# Designing a minibinder for an XRE-family regulator

The starting design is a 66-residue minibinder with three helices. It lays its first and third helices against the C-terminal helices of a helix-turn-helix XRE-family transcriptional regulator from Termititenax aidoneus.

The target sequence: MHDIEQLKIHIGQRLKALRLKKGLTIEVLTGLLDIALPNYLYLEKGARGAPKLETLCKLADFYSVPLDYFFKDYTPENKPSARQTILEKKLLAEFRKLKPNKKTLTIQVVRGFQSLRKAS

The starting binder: SPEPESEISEESILELALPVVRVVANPNPAALARVVARIRRIFPDQPRIAERMAEYVREEVARVDD

Structure prediction before any mutation:
């Protein structure tokens, strides 16, 4: 299931990037598009309610991007934590030094841990 | 935050796997004790699971001494 709060932040980041690429302030942009300035601030921050489709269409038309631009490359927060990434890097470095039979044994032990987690 | 007691998170599995690589690379009682201590630290409220994992590791490491 998609996390709407993370998606709103992603949309806001894309909006900010487009605005900065054009060299526009929020004040100028909202004046040009007749969007209430506080409402647009929340859009860029990914705060409060979901963006209205009408507003996204206005912005897509203004920037000459397809509407799906605001959603593309969105990846839900499934990424490993920084600590998990460090552990994976260390594990791979030390695992690669093992002889083949010890590599196989290590895999077997790690598989055993996963099997044991299913015992109540 | 971690899953319920019956599940082991990926980060916890990775945290256990590193000392396992080390004891498999250089089997010795101190390295084995570190694996067992790490299991107990990760599962402080689940002694049955922790002991099953510790016993499993002792058995597998014993097969490495050849």
């Amino acid at each position: 299931m998609h996390d709407i709060e993370q998606l709103k932040i992603h949309i806001g980041q894309r909006l900010k990037a487009l605005r900065l690429k054009k060299g526009l302030t929020i004040e100028v942009l909202t004046g040009l598009l007749d969007i209430a300035l506080p409402n647009y601030l929340y859009l860029e921050k990914g705060a409060r309610g979901a963006p209205k489709l009408e507003t996204l269409c206005k912005l897509a038309d203004f920037y000459s991007v397809p509407l799906d631009y605001f959603f593309k490359d969105y990846t839900p927060e499934n990424k490993p934590s920084a600590r998990q990434t460090i552990l994976e890097k260390k594990l791979l470095a030390e695992f690669r030094k093992l002889k083949p039979n010890k590599k196989t044994l290590t895999i077997q032990v790690v598989r055993g841990f996963q099997s044991l987690r299913k015992a109540s | 935050s971690p899953e319920p007691e019956s599940e082991i998170s990926e980060e916890s599995i990775l945290e256990l796997a590193l000392p396992v690589v080390r004891v498999v690379a250089n089997p010795n009682p101190a390295a084995l004790a570190r694996v067992v201590a790490r299991i107990r630290r990760i599962f402080p409220d689940q002694p049955r699971i922790a002991e099953r994992m510790a016993e499993y590791v002792r058995e597998e490491v014993a097969r490495v001494d050849d």

Binder helix 1 runs from the target's Arg83 past Leu91 to Lys102, while helix 3 covers the stretch from Leu105 to Leu116. Both meet the target's Val109 and Phe113. Every target residue discussed here is numbered above 80, and every substitution is in the binder.

All structures and changes in binding come from a computer model's assessment of each variant, and none has been measured. Each design is compared with the parent sequence, meaning the best one so far.

## The face around Val109 and Phe113

What happens when helix 3 takes two substitutions, isoleucine 49 to leucine and glutamate 60 to lysine? The result is a predicted gain, and both enter the parent sequence. Ile49 has no steady contact, whereas Leu49 rests against the target's Leu116 and Arg117. Lys60 keeps the glutamate's contact with target Val109 and also reaches Leu105. Leucine's different branching and lysine's longer hydrocarbon stem may each improve packing, but their contributions cannot be separated.

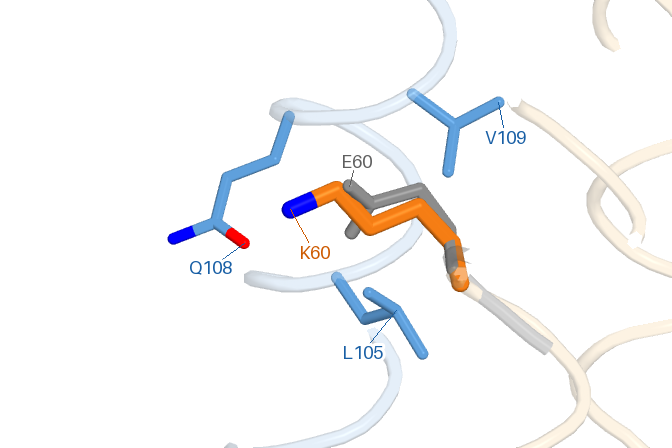
Glutamate 60 to lysine, with the old side chain in gray, the new one in orange, and target Leu105, Gln108 and Val109 in blue. In every panel, a dashed line is a polar contact in that particular model; the description keeps to bonds found in a majority of the models.

How does the design fare with valine 20 to methionine in helix 1 and tyrosine 56 to methionine in helix 3? It is expected to be a far weaker binder and is dropped. In the parent sequence, Val20 touches target Val109 and Phe113, while Tyr56 lies across that same face and hydrogen-bonds to the backbone of Gln108. With the methionines, the model cannot place the binder reliably. Flexible chains may be poor replacements for a compact branch and a flat ring, though either substitution could be responsible.

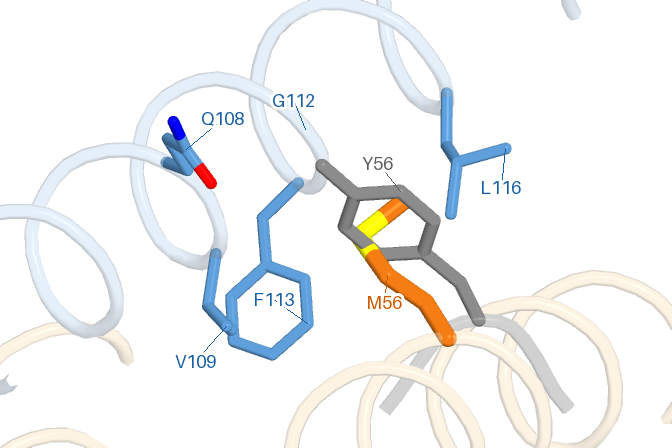
Tyrosine 56 to methionine, with target Gln108, Val109, Gly112, Phe113 and Leu116.

## Helix 1 from Leu91 to Lys102

What does alanine 17 to leucine do in the middle of helix 1? This substitution alone gives a predicted gain and is carried forward. Both side chains touch target Leu91, but leucine offers much more nonpolar surface and probably fills space that alanine leaves open. Nearby, binder Glu10 gains a hydrogen bond to target Gln84, and binder Leu14 now meets Leu87.

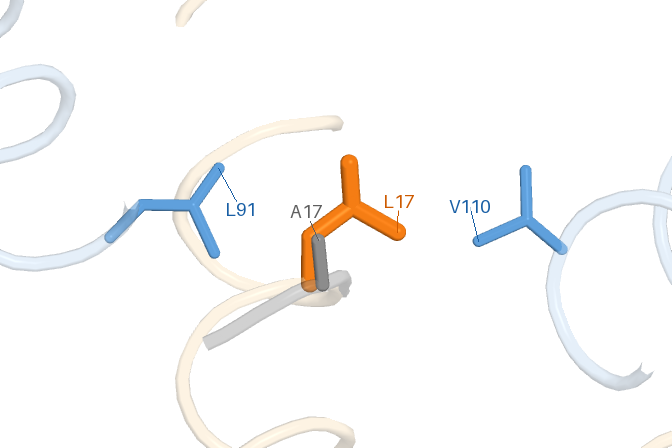
Alanine 17 to leucine, with target Leu91 and Val110.

Toward the end of that helix, what comes of valine 23 to leucine with valine 24 to isoleucine? Predicted binding is essentially unchanged, so the parent sequence stays. Position 23 has no lasting contact either way. Ile24 keeps valine's contacts with target Lys102 and Leu105 and adds Thr106. Binder Val21 and Ile39, however, lose touch with target Phe95 and Phe113 respectively, which may offset the addition.

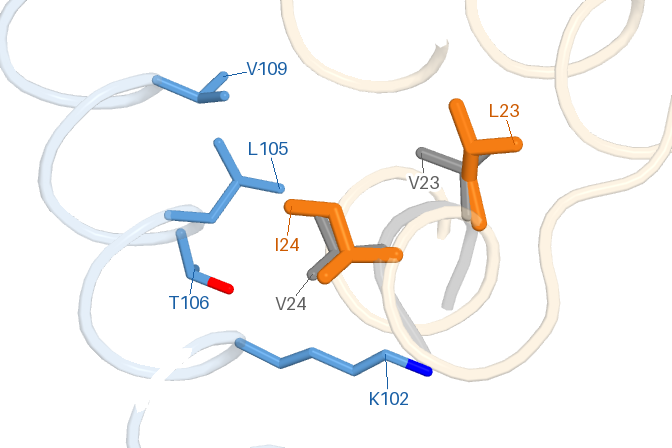
Valine 24 to isoleucine and valine 23 to leucine, with target Lys102, Leu105, Thr106 and Val109.

And valine 21 to isoleucine with valine 24 to asparagine? The model predicts a large loss, and neither is kept. Ile21 touches the same target residues as the valine: Leu91, Glu94, Phe95 and Leu98. Asn24 hydrogen-bonds to Thr106 but no longer packs against Lys102, and binder Ala25 loses its backbone hydrogen bond to that lysine. A polar amide may suit this partly nonpolar spot badly, although crowding at position 21 cannot be excluded.

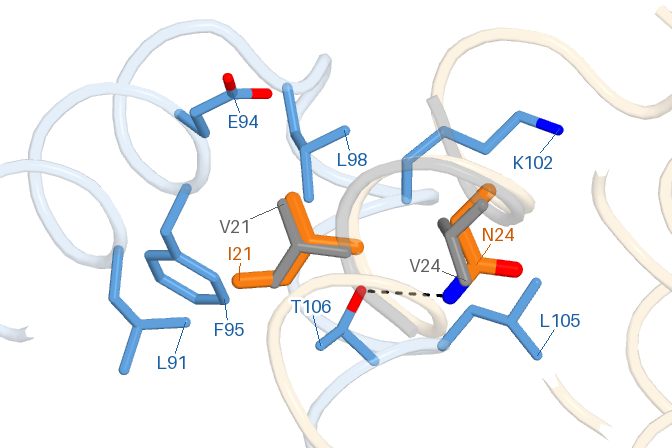
Valine 21 to isoleucine and valine 24 to asparagine, with target Leu91, Glu94, Phe95, Leu98, Lys102, Leu105 and Thr106.

## Along helix 3

What follows from methionine 53 to lysine, opposite target Phe113 and Leu116? A large predicted loss follows, and methionine stays. Lysine still lies against both residues and even hydrogen-bonds to their backbone. Elsewhere the contacts shift, with binder Val20 leaving Phe113 and Val24 leaving Leu105. The likely cost is a charge placed in a hydrophobic patch, for which the new hydrogen bonds do not compensate.

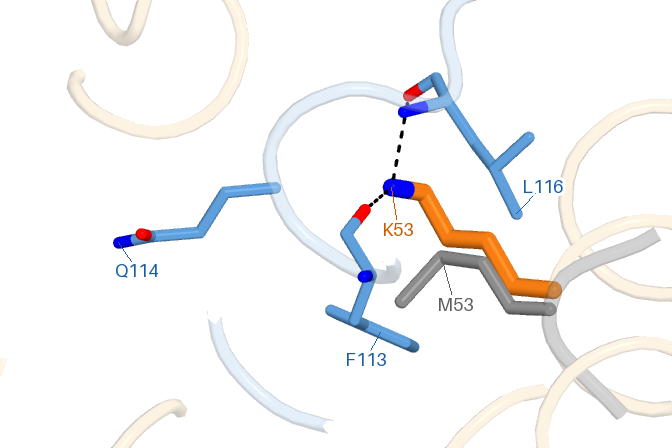
Methionine 53 to lysine, with target Phe113, Gln114 and Leu116.

Does a charge reversal near the end of helix 3, arginine 63 to glutamate, matter? It makes no appreciable predicted difference and is not adopted. The arginine has no steady partner, and the glutamate only grazes target Leu105. This position seems too peripheral for its charge to count.

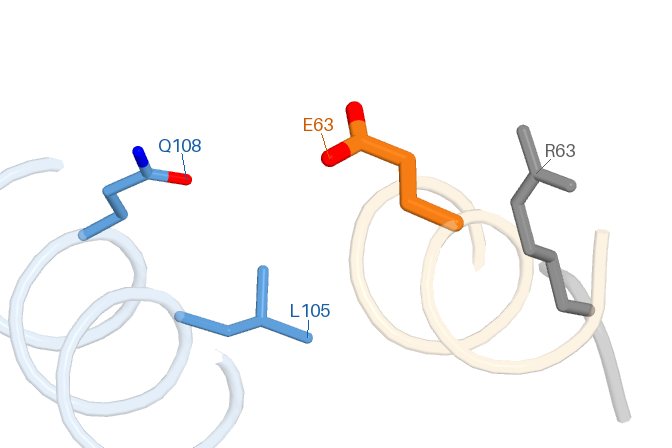
Arginine 63 to glutamate, with the old binder laid onto the new pose, beside target Leu105 and Gln108.

## Helix 1 from Leu87 to Thr106

What if helix 1 takes leucine 18 to isoleucine, proline 19 to leucine and valine 24 to isoleucine together? This design is expected to be a stronger binder and becomes the parent sequence. Leu18 touches only target Lys90, while Ile18 also reaches Leu87 and Leu91. Ile24 again adds Thr106, though its backbone hydrogen bond to Lys102 disappears, as does the salt bridge from binder Glu11 to target Arg83. Position 19 stays off the interface, but replacing proline may make the helix more regular. Since Ile24 brings no gain in its earlier pairing, positions 18 and 19 are plausible contributors, yet none of the three is isolated.

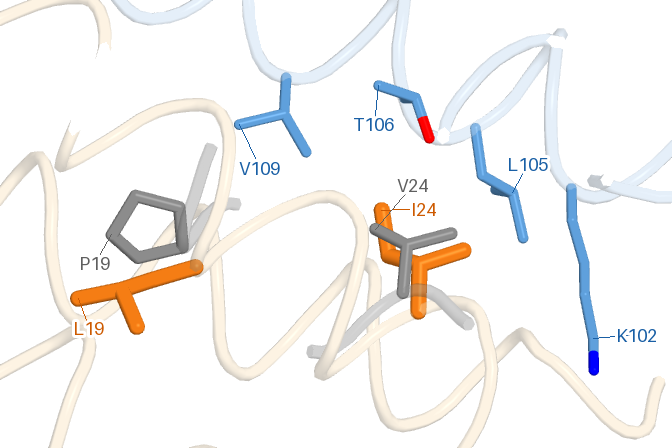
Valine 24 to isoleucine and proline 19 to leucine, with target Lys102, Leu105, Thr106 and Val109.

## Helices 2 and 3

How does valine 57 to leucine, in helix 3 beside target Phe113, turn out? Predicted binding holds level, and valine stays. Leucine keeps Phe113 and adds Val109. Binder Ile39 and Tyr56 gain contact with Phe113 while Val20 loses it, so the extra bulk seems mainly to redistribute the packing.

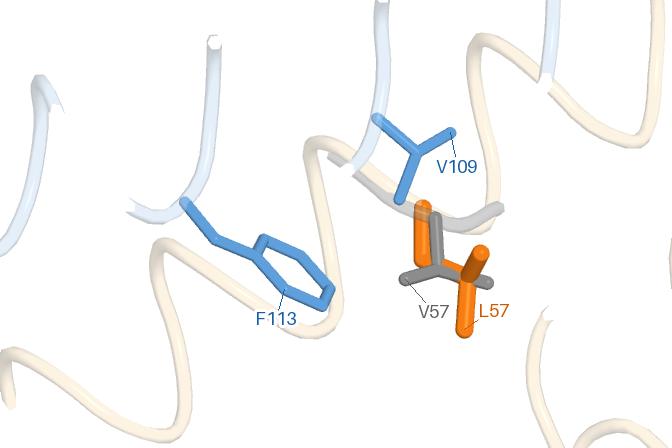
Valine 57 to leucine, with target Val109 and Phe113.

What about arginine 38 to lysine in helix 2? The prediction hardly moves, and the parent sequence stands. Neither side chain steadily touches the target, and both are positive. Binder Val21 regains contact with target Phe95, to no evident benefit.

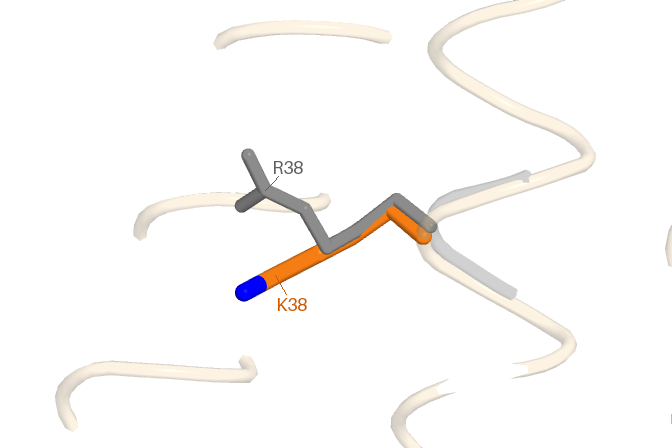
Arginine 38 to lysine, with no target residue close enough to be drawn.

## The outer stretches of helices 1 and 3

What is the effect of glutamate 15 to leucine and leucine 17 to glutamine in helix 1, plus lysine 60 to isoleucine in helix 3? Together they bring neither a predicted gain nor a loss, and none is kept. Leu15 gives up the salt bridge to target Arg83 but still touches Leu87, and Gln17 still meets Leu91. Ile60 loses lysine's hydrogen bond to Gln108, keeps packing against Gln108 and Val109, and adds Leu105. These polar bonds may be dispensable, and reach may matter more than polarity at position 17, though opposing effects could be cancelling.

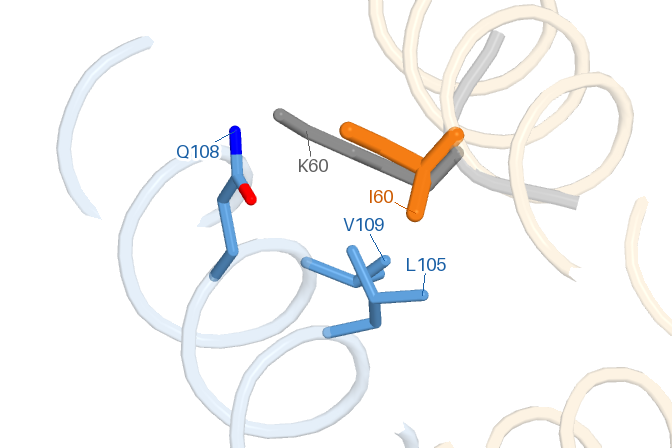
Lysine 60 to isoleucine, with target Leu105, Gln108 and Val109.

Where do tyrosine 56 to phenylalanine and valine 64 to leucine, both in helix 3, leave the design? It is expected to bind about as well as the parent sequence, which is retained. Phe56 loses contact with target Gln108, including the hydrogen bond, but remains over Val109 and Gly112. Leu64 touches Lys102 and Leu105 just as valine does. This suggests that the ring at position 56 matters more than its hydroxyl.

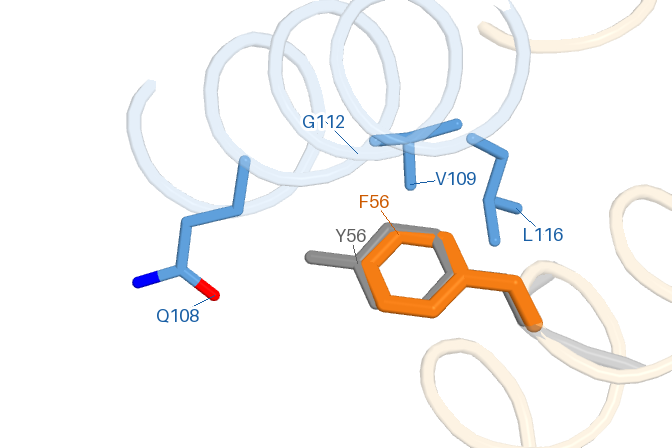
Tyrosine 56 to phenylalanine, with target Gln108, Val109, Gly112 and Leu116.

Early in helix 1, what does leucine 14 to tryptophan bring? It brings a predicted loss and is set aside. Tryptophan keeps leucine's contacts with target Gln84, Leu87 and Glu88 and adds Leu91. The contacts alone do not explain the result; perhaps the rigid indole is too bulky to sit comfortably here.

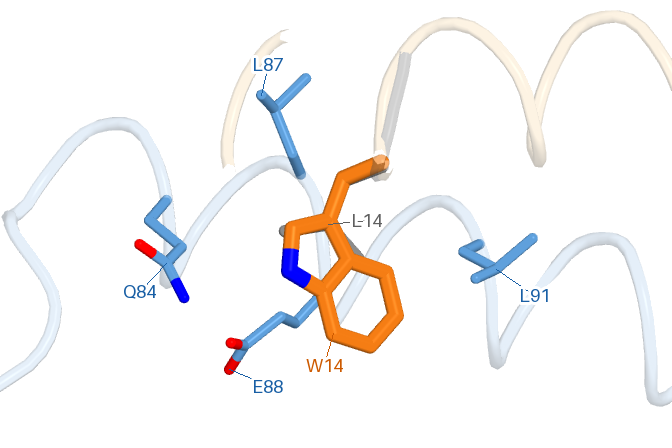
Leucine 14 to tryptophan, with target Gln84, Leu87, Glu88 and Leu91.

What about glutamate 5 to asparagine in the opening loop, with glutamate 11 to aspartate and alanine 25 to arginine at opposite ends of helix 1? No real change is predicted, and none is carried forward. Position 5 loses a marginal contact with target Arg117. The shorter Asp11 keeps Arg83 and Leu87 but loses Gln84 and the hydrogen bond to Ser81. Arg25 retains the backbone hydrogen bond to Lys102 and adds packing against Lys97 and Leu98, although repulsion from Lys97 may offset that.

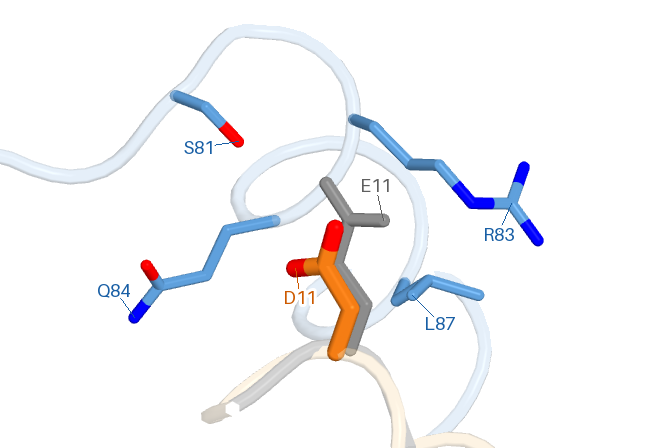
Glutamate 11 to aspartate, with target Ser81, Arg83, Gln84 and Leu87.

## Around Phe113 and Leu116

How does the design respond to leucine 16 to histidine, where helix 1 meets target Phe113? A weaker binder is expected, so leucine stays. Histidine still touches Phe113, but binder Val20 loses it, and new contacts from helix 3 to target Leu116 and Arg117 do not make up the difference. The more polar imidazole is probably a poorer partner for this hydrophobic surface.

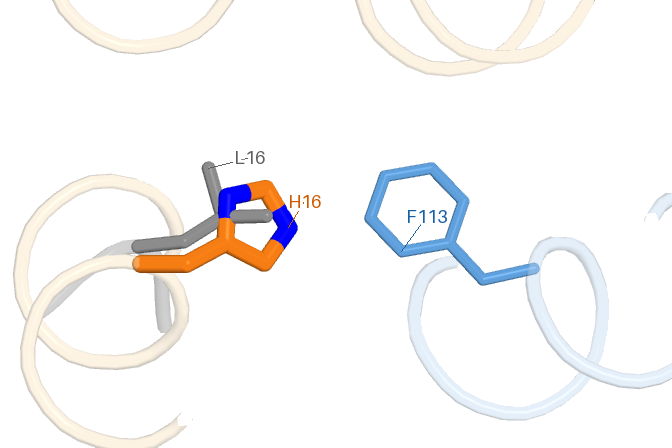
Leucine 16 to histidine, with target Phe113.

What results from valine 20 to leucine and arginine 22 to phenylalanine in helix 1, with leucine 49 to glutamine in helix 3? The combination is a predicted loss and is discarded. Leu20 keeps target Val109 but loses Phe113, and binder Leu16 loses Phe113 too. Phe22 packs against Lys90 and Glu94, removing both a like-charge approach to the former and a salt bridge with the latter. Gln49 trades packing against Leu116, Arg117 and Ser120 for a hydrogen bond to the Leu116 backbone. Thinner hydrophobic coverage is a plausible cause, but no single substitution can be blamed.

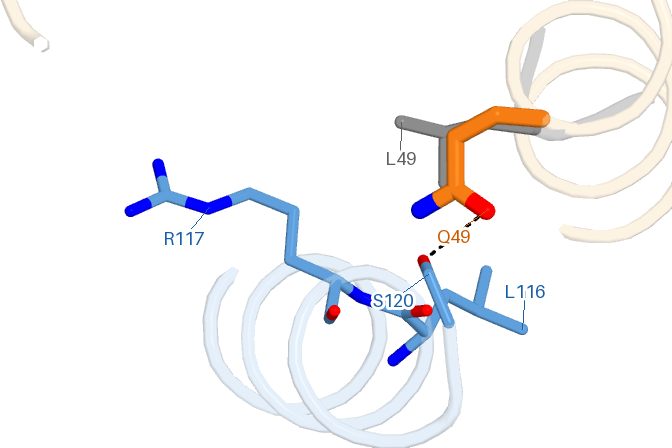
Leucine 49 to glutamine, with target Leu116, Arg117 and Ser120.

## The whole interface

The best design carries Leu17, Ile18, Leu19, Ile24, Leu49 and Lys60. It is expected to be a far stronger binder than the starting design, and its interface is modelled with confidence.

Its sequence: SPEPESEISEESILELLILVVRVIANPNPAALARVVARIRRIFPDQPRLAERMAEYVREKVARVDD

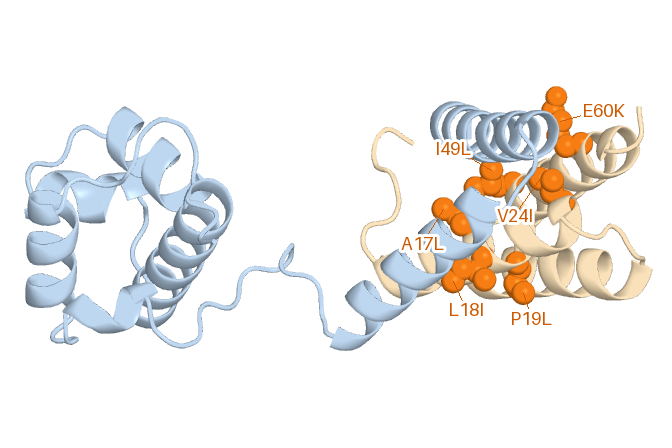
The final complex, with the target in pale blue, the binder in pale orange, and side chains that differ from the start as orange spheres.

The predictions favor a binder that covers two largely hydrophobic stretches of this target. Along target Leu87, Leu91 and Leu98, they favor moderately sized aliphatic side chains: binder Leu14, something longer than alanine at 17, Ile18 and Val21. Around target Val109, Phe113 and Leu116, they favor binder Leu16, a compact Val20, an uncharged Met53 and an aromatic ring at 56, with Leu49 alongside and valine or leucine at 57. Near target Leu105, valine or isoleucine suits binder position 24, and lysine or isoleucine appears acceptable at 60.

The clearest things to avoid, according to the model, are lysine at 53, histidine at 16 and tryptophan at 14. Longer side chains at 20, methionine at 56, and asparagine at 24 are also suspect, as are Ile21, Phe22 and Gln49, though all appear only in combinations. Binder positions 38 and 63 and the polar contacts at the rim seem more forgiving. Throughout, the predictions favor well-fitted nonpolar packing over extra hydrogen bonds.